User: An aromatic phenylalanine sits among leucines on a helix of my target, a 2Fe-2S ferredoxin-type domain-containing protein from Acidobacteriota. How do mutations change a nanobody facing that site?

The target sequence: MNLTNLEDILEPFNRLIQINIQDETVSVPENNYLLRCLQFLKLEAISMGDFCWNGNCANCQVWVITDNGEKPVLSCRTRVQEGMKISRMSDTLKAIFIKPAP

The starting nanobody: QVQLVESGGGSVQAGGSLRLSCAASGYTINDHIMAWFRQAPGKGDERVAVIIAIAGSTNYADSVKGRFTISQDNAKNTVYLQMNSLKPEDTALYYCASKDTFRVRDGYANWGQGTQVTVSS

Modelled complex:
Amino acid sequence: MNLTNLEDILEPFNRLIQINIQDETVSVPENNYLLRCLQFLKLEAISMGDFCWNGNCANCQVWVITDNGEKPVLSCRTRVQEGMKISRMSDTLKAIFIKPAP
Amino acid sequence: QVQLVESGGGSVQAGGSLRLSCAASGYTINDHIMAWFRQAPGKGDERVAVIIAIAGSTNYADSVKGRFTISQDNAKNTVYLQMNSLKPEDTALYYCASKDTFRVRDGYANWGQGTQVTVSS
């Protein structure tokens, strides 16, 4: 994956929507898979990361809060929705989004 | 009127550092994807760094990764390129460009005039 092209392959979008990652509200493109939205937020790290983008690995797994509790989903296969709340991430994603405590 | 103005170019010895600036007017950089390109003599254009301003997310060409850093200052409506560990191969005309975040497929619509960087041995 080189520098230039991931923002050019996002699905068309007309607005940013709000989601939550562990108490932090972030703005991401509508009409995209969640892993593309994470890429929008951390372009180099996600682009260079060990992700299959096809659902065959669990490196993109997150847990989303629903009415029935936490549900594991593959962010590469899950469409982003307004107000989506991500409570946990895989170790691969934690290394990118969540700094470990000293 | 929409305008991008680069500054900070110059001559430096190999191993040195320079910081380029790209000041935007006529629009807010936070609504745009900002990029630095370079053109060496007899060579095609190379995009060396990009920032998605609203997200603060960045990406770099392999040729500059670890040495160059793109950043932004929204209060000054300015994008920077910090260039460290410069090599003679980095000698080029450096210029910035922008495109609307919601029109990523339309390509870069705004271009600066460029600032020359010369790295001597």

Advisor: That is the target's Phe40, which meets the binder's CDR2 and CDR3. Numbering is sequential along each chain, not by an antibody scheme. All structures and binding effects here are computed, not measured.

User: In the first trial, if the binder carries Lys99 to Tyr, does predicted binding get stronger?

Advisor: No, it weakens instead. Lys99, in CDR3, only grazes the target's Glu7. With tyrosine the complex cannot be modelled reliably, perhaps because a rigid ring fits poorly there.

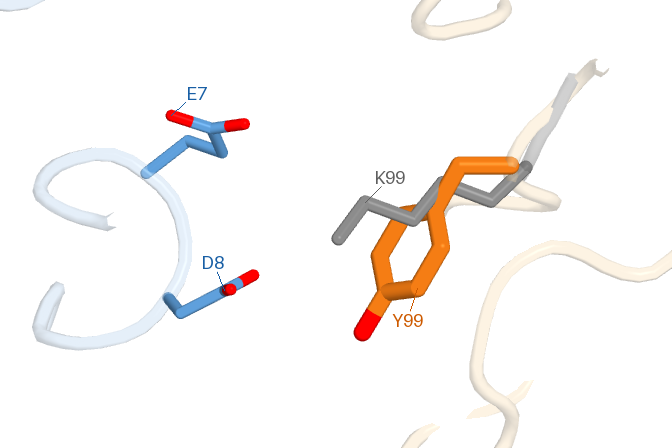
Lys99 to Tyr, overlaid on the starting pose near target Glu7 and Asp8, with the old side chain gray, the new one orange and target residues blue. These views use one predicted model apiece and draw its polar contacts as dashes; the description keeps to bonds found in a majority of the models.

User: What would you expect from Val104 to Leu?

Advisor: Expect much stronger binding. In CDR3, valine touches only the target's Glu7, while the longer leucine also reaches Leu6 and Phe13, probably filling a hydrophobic gap. Binder Ser57 gains hydrogen bonds to the target backbone from Leu41 to Leu43, though binder Arg105 loses its bond to Leu10. This becomes the current lead.

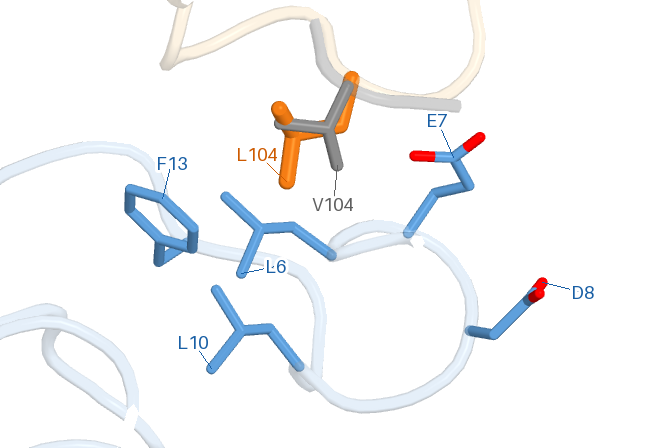
Val104 to Leu, with target Leu6, Glu7, Leu10 and Phe13.

User: Do Ser57 to Pro, Asn59 to Ser and Arg105 to Tyr together make a weaker binder?

Advisor: Yes, a far weaker one is predicted. No trustworthy pose emerges, so blame is hard to assign. Proline lacks the hydroxyl and amide hydrogen with which Ser57, in CDR2, can bond to the target backbone from Phe40 to Leu43. Asn59 and Arg105 also have hydrogen bonds at stake.

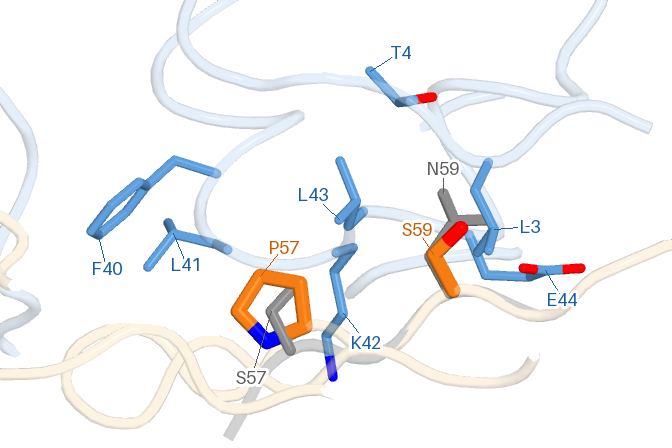
Ser57 to Pro and Asn59 to Ser, overlaid on the lead's pose near target Thr4 and Phe40 to Glu44.

User: What happens to affinity with Asn59 to Ser alone?

Advisor: Predicted affinity holds about steady. This CDR2 residue gives up the target's Leu3 and Thr4 but keeps its Leu43 contact and Glu44 hydrogen bond. That suggests the previous loss comes from the other mutations. The current lead stays.

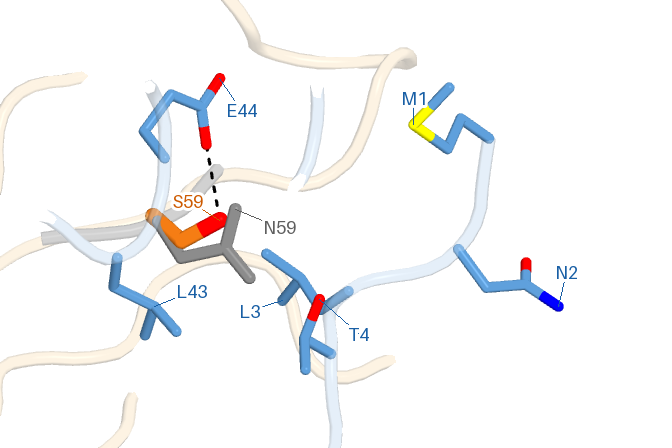
Asn59 to Ser, with target Leu3, Thr4, Leu43 and Glu44.

User: Say whether Ala55 to Trp raises binding.

Advisor: It doesn't; it sharply lowers predicted binding. Ala55, in CDR2, rests against the target's Phe40 and Leu41. Tryptophan leaves the placement uncertain, and probably needs more room than this spot offers.

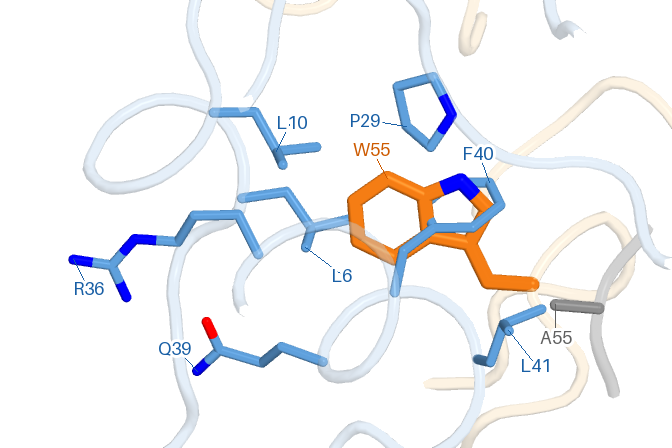
Ala55 to Trp, overlaid on the lead's pose near target Gln39, Phe40 and Leu41.

User: Does Thr101 to Ser weaken the interaction?

Advisor: Yes, greatly, in the prediction. Thr101, in CDR3, touches the target's Phe13 and Phe40, whereas the serine variant has no dependable pose. Serine keeps the hydroxyl but lacks the methyl, so nonpolar contact with those rings likely matters.

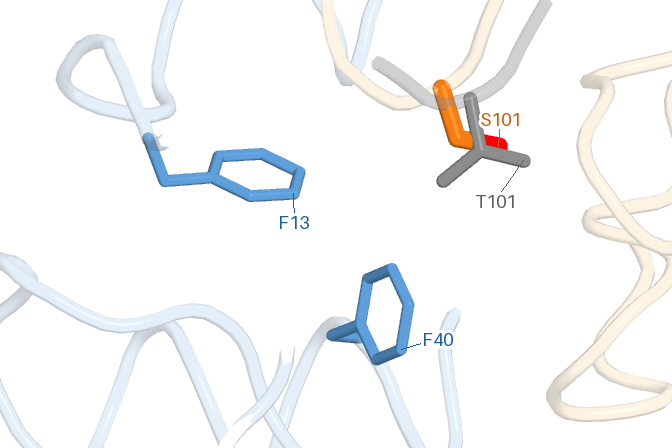
Thr101 to Ser, with target Phe13 and Phe40.

User: If the binder carries Ile52 to Val, Ser57 to Ile and Leu104 to Gly, does binding get stronger?

Advisor: No, predicted binding weakens severely, and the docking is unresolved. Ile52 nestles against the target's Leu6, Phe40 and Leu43, and Leu104 against Leu6, Glu7 and Phe13. Both shrink while position 57 loses its hydroxyl, so any of these could be responsible.

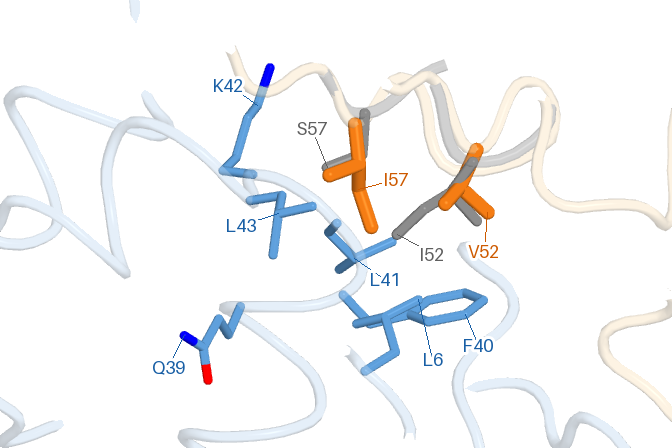
Ser57 to Ile and Ile52 to Val, overlaid on the lead's pose near target Leu6 and Phe40 to Leu43.

User: What would you expect from Arg105 to Ser?

Advisor: Expect much weaker binding. Arg105, in CDR3, lies against the target's Glu7 and hydrogen-bonds to its backbone. Serine is probably too short to do the same, though the modelled complex is too uncertain to show it.

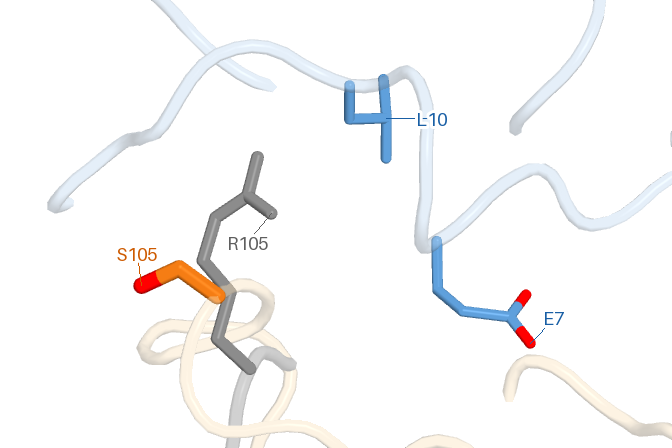
Arg105 to Ser, with target Glu7 and Leu10.

User: Does Asn59 to Glu make a weaker binder?

Advisor: Not weaker; predicted to be stronger, in fact. Glutamate keeps asparagine's bond to the target's Thr4 backbone, adds one to the Thr4 side chain, and touches Leu3, Leu43 and Glu44. The hydrogen bond to Glu44 goes, but the longer reach toward Thr4 seems to outweigh that. This is now the current lead.

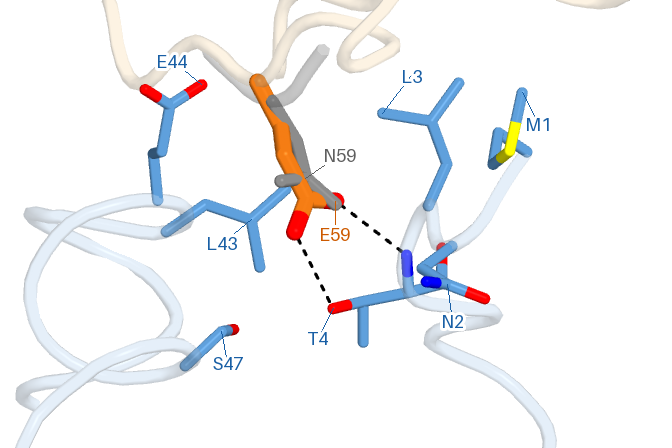
Asn59 to Glu, with target Leu3, Thr4, Leu43 and Glu44.

User: What happens to affinity with Glu59 to Ile?

Advisor: Predicted affinity falls. Isoleucine still contacts the target's Leu3, Leu43 and Glu44 but has no polar tip for Thr4. Hydrophobic contact alone apparently cannot replace those hydrogen bonds.

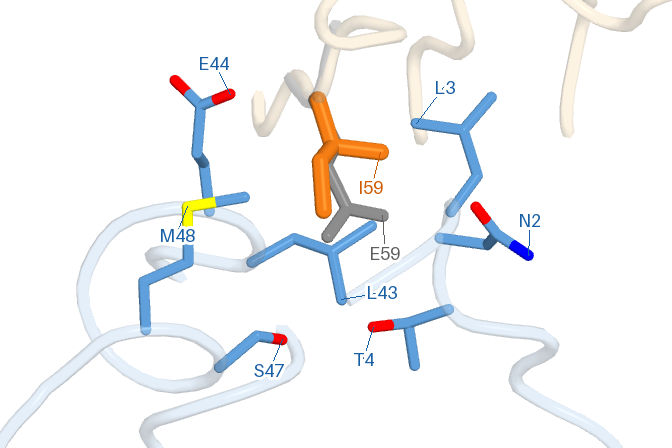
Glu59 to Ile, with target Leu3, Thr4, Leu43 and Glu44.

User: Say whether Thr58 to Asp, Glu59 to Val and Phe102 to Pro raise binding.

Advisor: They don't; predicted binding drops steeply, with no credible pose. Proline removes the CDR3 ring that spans the target's Phe13 to Leu16, and valine cannot bond to Thr4 as glutamate does. Aspartate adds negative charge where Thr58 pairs backbones with the target's Glu44. Their separate effects are unknown.

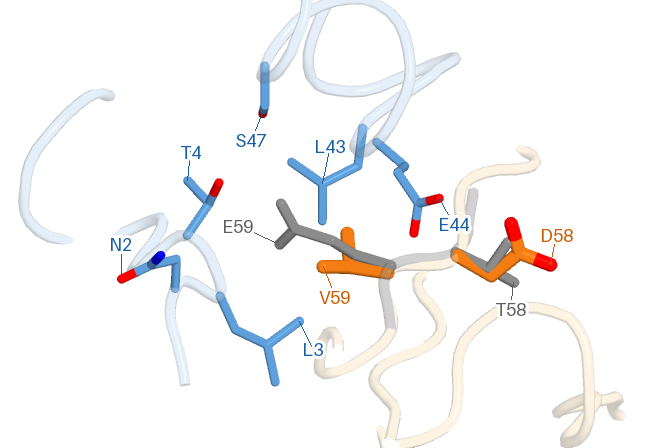
Glu59 to Val and Thr58 to Asp, overlaid on the lead's pose near target Thr4, Leu43 and Glu44.

User: Do Ile54 to Val, Asp100 to Asn and Thr101 to Ile weaken the interaction?

Advisor: No, the modelled interaction tightens. Val54 keeps the target's Leu16 and Phe40, and position 100 has no lasting contact before or after. Ile101 keeps Phe13 and trades Phe40 for Leu16, while binder Leu104 loses Phe13. A more hydrophobic residue 101 plausibly suits this patch, but no mutation can be credited alone. All three enter the current lead.

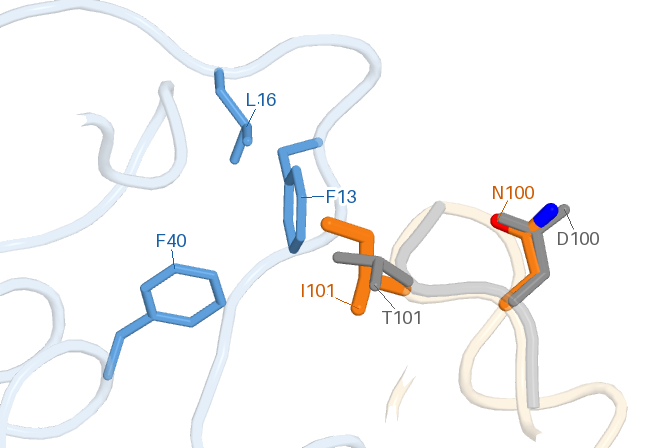
Thr101 to Ile and Asp100 to Asn, with target Phe13, Leu16 and Phe40.

User: If the binder carries Ala55 to Ile, Glu59 to Arg and Arg105 to Ile, does binding get stronger?

Advisor: No, it is predicted to weaken greatly. Ile55 still meets the target's Phe40 and Leu41, and Arg59 bonds to Thr4 and forms a salt bridge with Glu44. However, Ile105 lets go of Glu7, and binder Ser57 loses its bond to Lys42. A new salt bridge does not guarantee a better design overall.

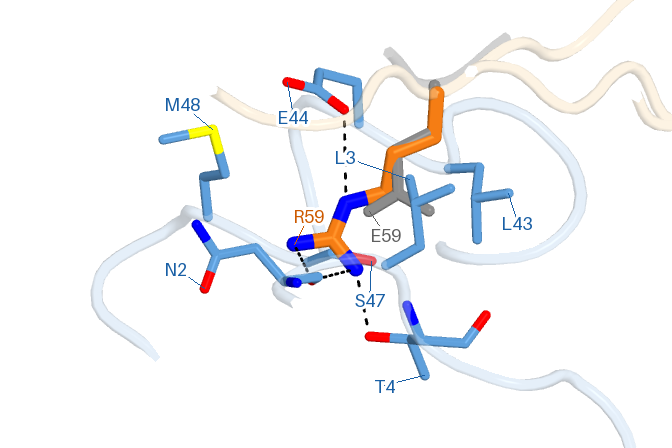
Glu59 to Arg, with target Thr4, Glu44 and Ser47.

User: What would you expect from Val50 to Ile, Ser57 to Tyr and Ile101 to Tyr?

Advisor: Expect far weaker binding, with no clear pose. Val50 only brushes the target's Leu43, but Ser57 sits close against the target backbone and Ile101 against Phe13 and Leu16. Crowding by either tyrosine is a plausible cause.

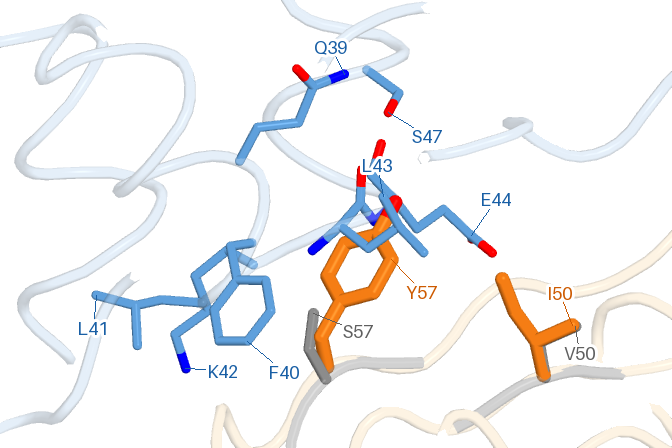
Ser57 to Tyr and Val50 to Ile, overlaid on the lead's pose near target Phe40 to Glu44.

User: Does Glu59 to Tyr make a weaker binder?

Advisor: Yes, much weaker by prediction. The ring touches the target's Thr4, Leu43 and Glu44 but loses Leu3 and the Thr4 hydrogen bonds. Binder Ser57 and Tyr60 also lose bonds to Lys42 and Glu44 respectively, suggesting that the bulk unsettles its neighbours.

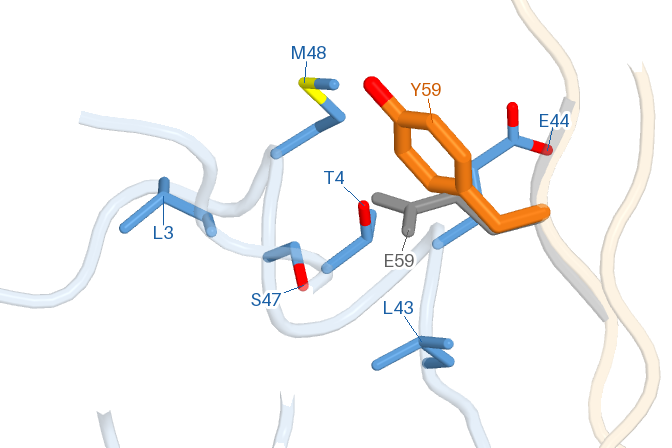
Glu59 to Tyr, with target Leu3, Thr4, Leu43 and Glu44.

User: What happens to affinity with Glu59 to Asp?

Advisor: Computed affinity falls. One methylene shorter, aspartate misses the target's Thr4 and puts its charge near Glu44, where repulsion is likely. Binder Tyr60 loses its bond to Glu44 too. Reach seems to matter, and charge alone is not enough.

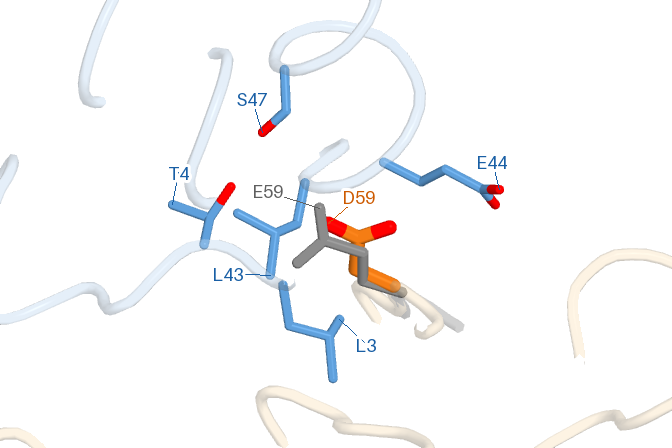
Glu59 to Asp, with target Thr4, Leu43 and Glu44.

User: Say whether Lys99 to Phe, Ile101 to Leu and Arg105 to Pro raise binding.

Advisor: They don't; predicted binding is far lower. The pose shifts, and Phe99 merely touches the target's Glu7, with which Lys99 forms a salt bridge in the current lead. Leu101 leaves Phe13 and Leu16 for Phe40, and Pro105 swaps the Glu7 backbone bond for contact with Pro12. The changes may jointly reshape CDR3.

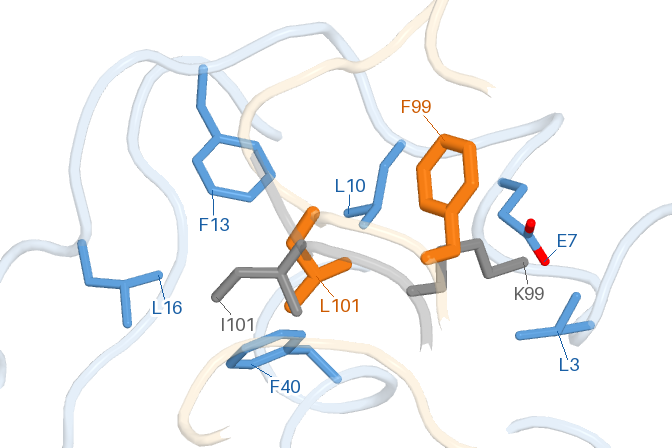
Ile101 to Leu and Lys99 to Phe, with target Glu7, Phe13, Leu16 and Phe40.

User: Does Lys99 to Leu weaken the interaction?

Advisor: No, the predicted interaction is essentially unaffected. Leucine replaces the salt bridge to the target's Glu7 with simple contact, and binder Arg105 loses its Glu7 bond. Binder Leu104 moves from Leu6 to Leu10 and Phe13, perhaps compensating. The charge at 99 looks dispensable, but the current lead stays.

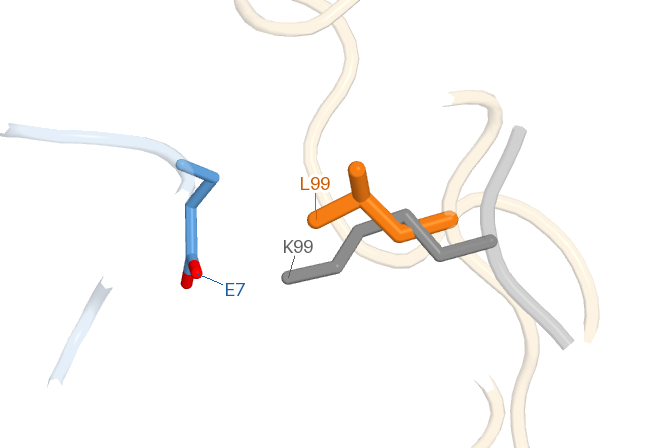
Lys99 to Leu, with target Glu7.

User: Which design is best overall?

Advisor: The one carrying Ile54 to Val, Asn59 to Glu, Asp100 to Asn, Thr101 to Ile and Val104 to Leu. Its interface is modelled with confidence, and its predicted binding is far better than the starting design's.

Its sequence: QVQLVESGGGSVQAGGSLRLSCAASGYTINDHIMAWFRQAPGKGDERVAVIIAVAGSTEYADSVKGRFTISQDNAKNTVYLQMNSLKPEDTALYYCASKNIFRLRDGYANWGQGTQVTVSS

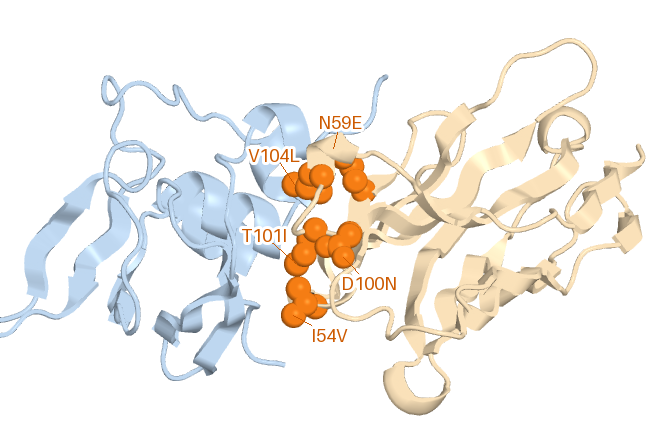
The final complex, with the target pale blue, the binder pale orange and side chains that differ from the start as orange spheres.

User: What does this target want from a binder?

Advisor: The predictions favor well-fitted hydrophobic side chains over the target's Leu6, Phe13, Leu16 and Phe40: leucine at binder position 104, isoleucine at 52 and 101, valine at 54 and phenylalanine at 102. Of these, only Leu104 has a gain shown in isolation.

Around that patch, they favor a small Ala55, Ser57 bonding to the target backbone from Phe40 to Leu43, Glu59 reaching Thr4, and Arg105 holding the Glu7 backbone. Position 99 accepts lysine or leucine.

They disfavor large rings at 55, 59 and 99, isoleucine or aspartate in place of Glu59, and serine at 101 or 105. Replacing Ser57 or introducing proline also looks risky, though that evidence comes only from combined mutations.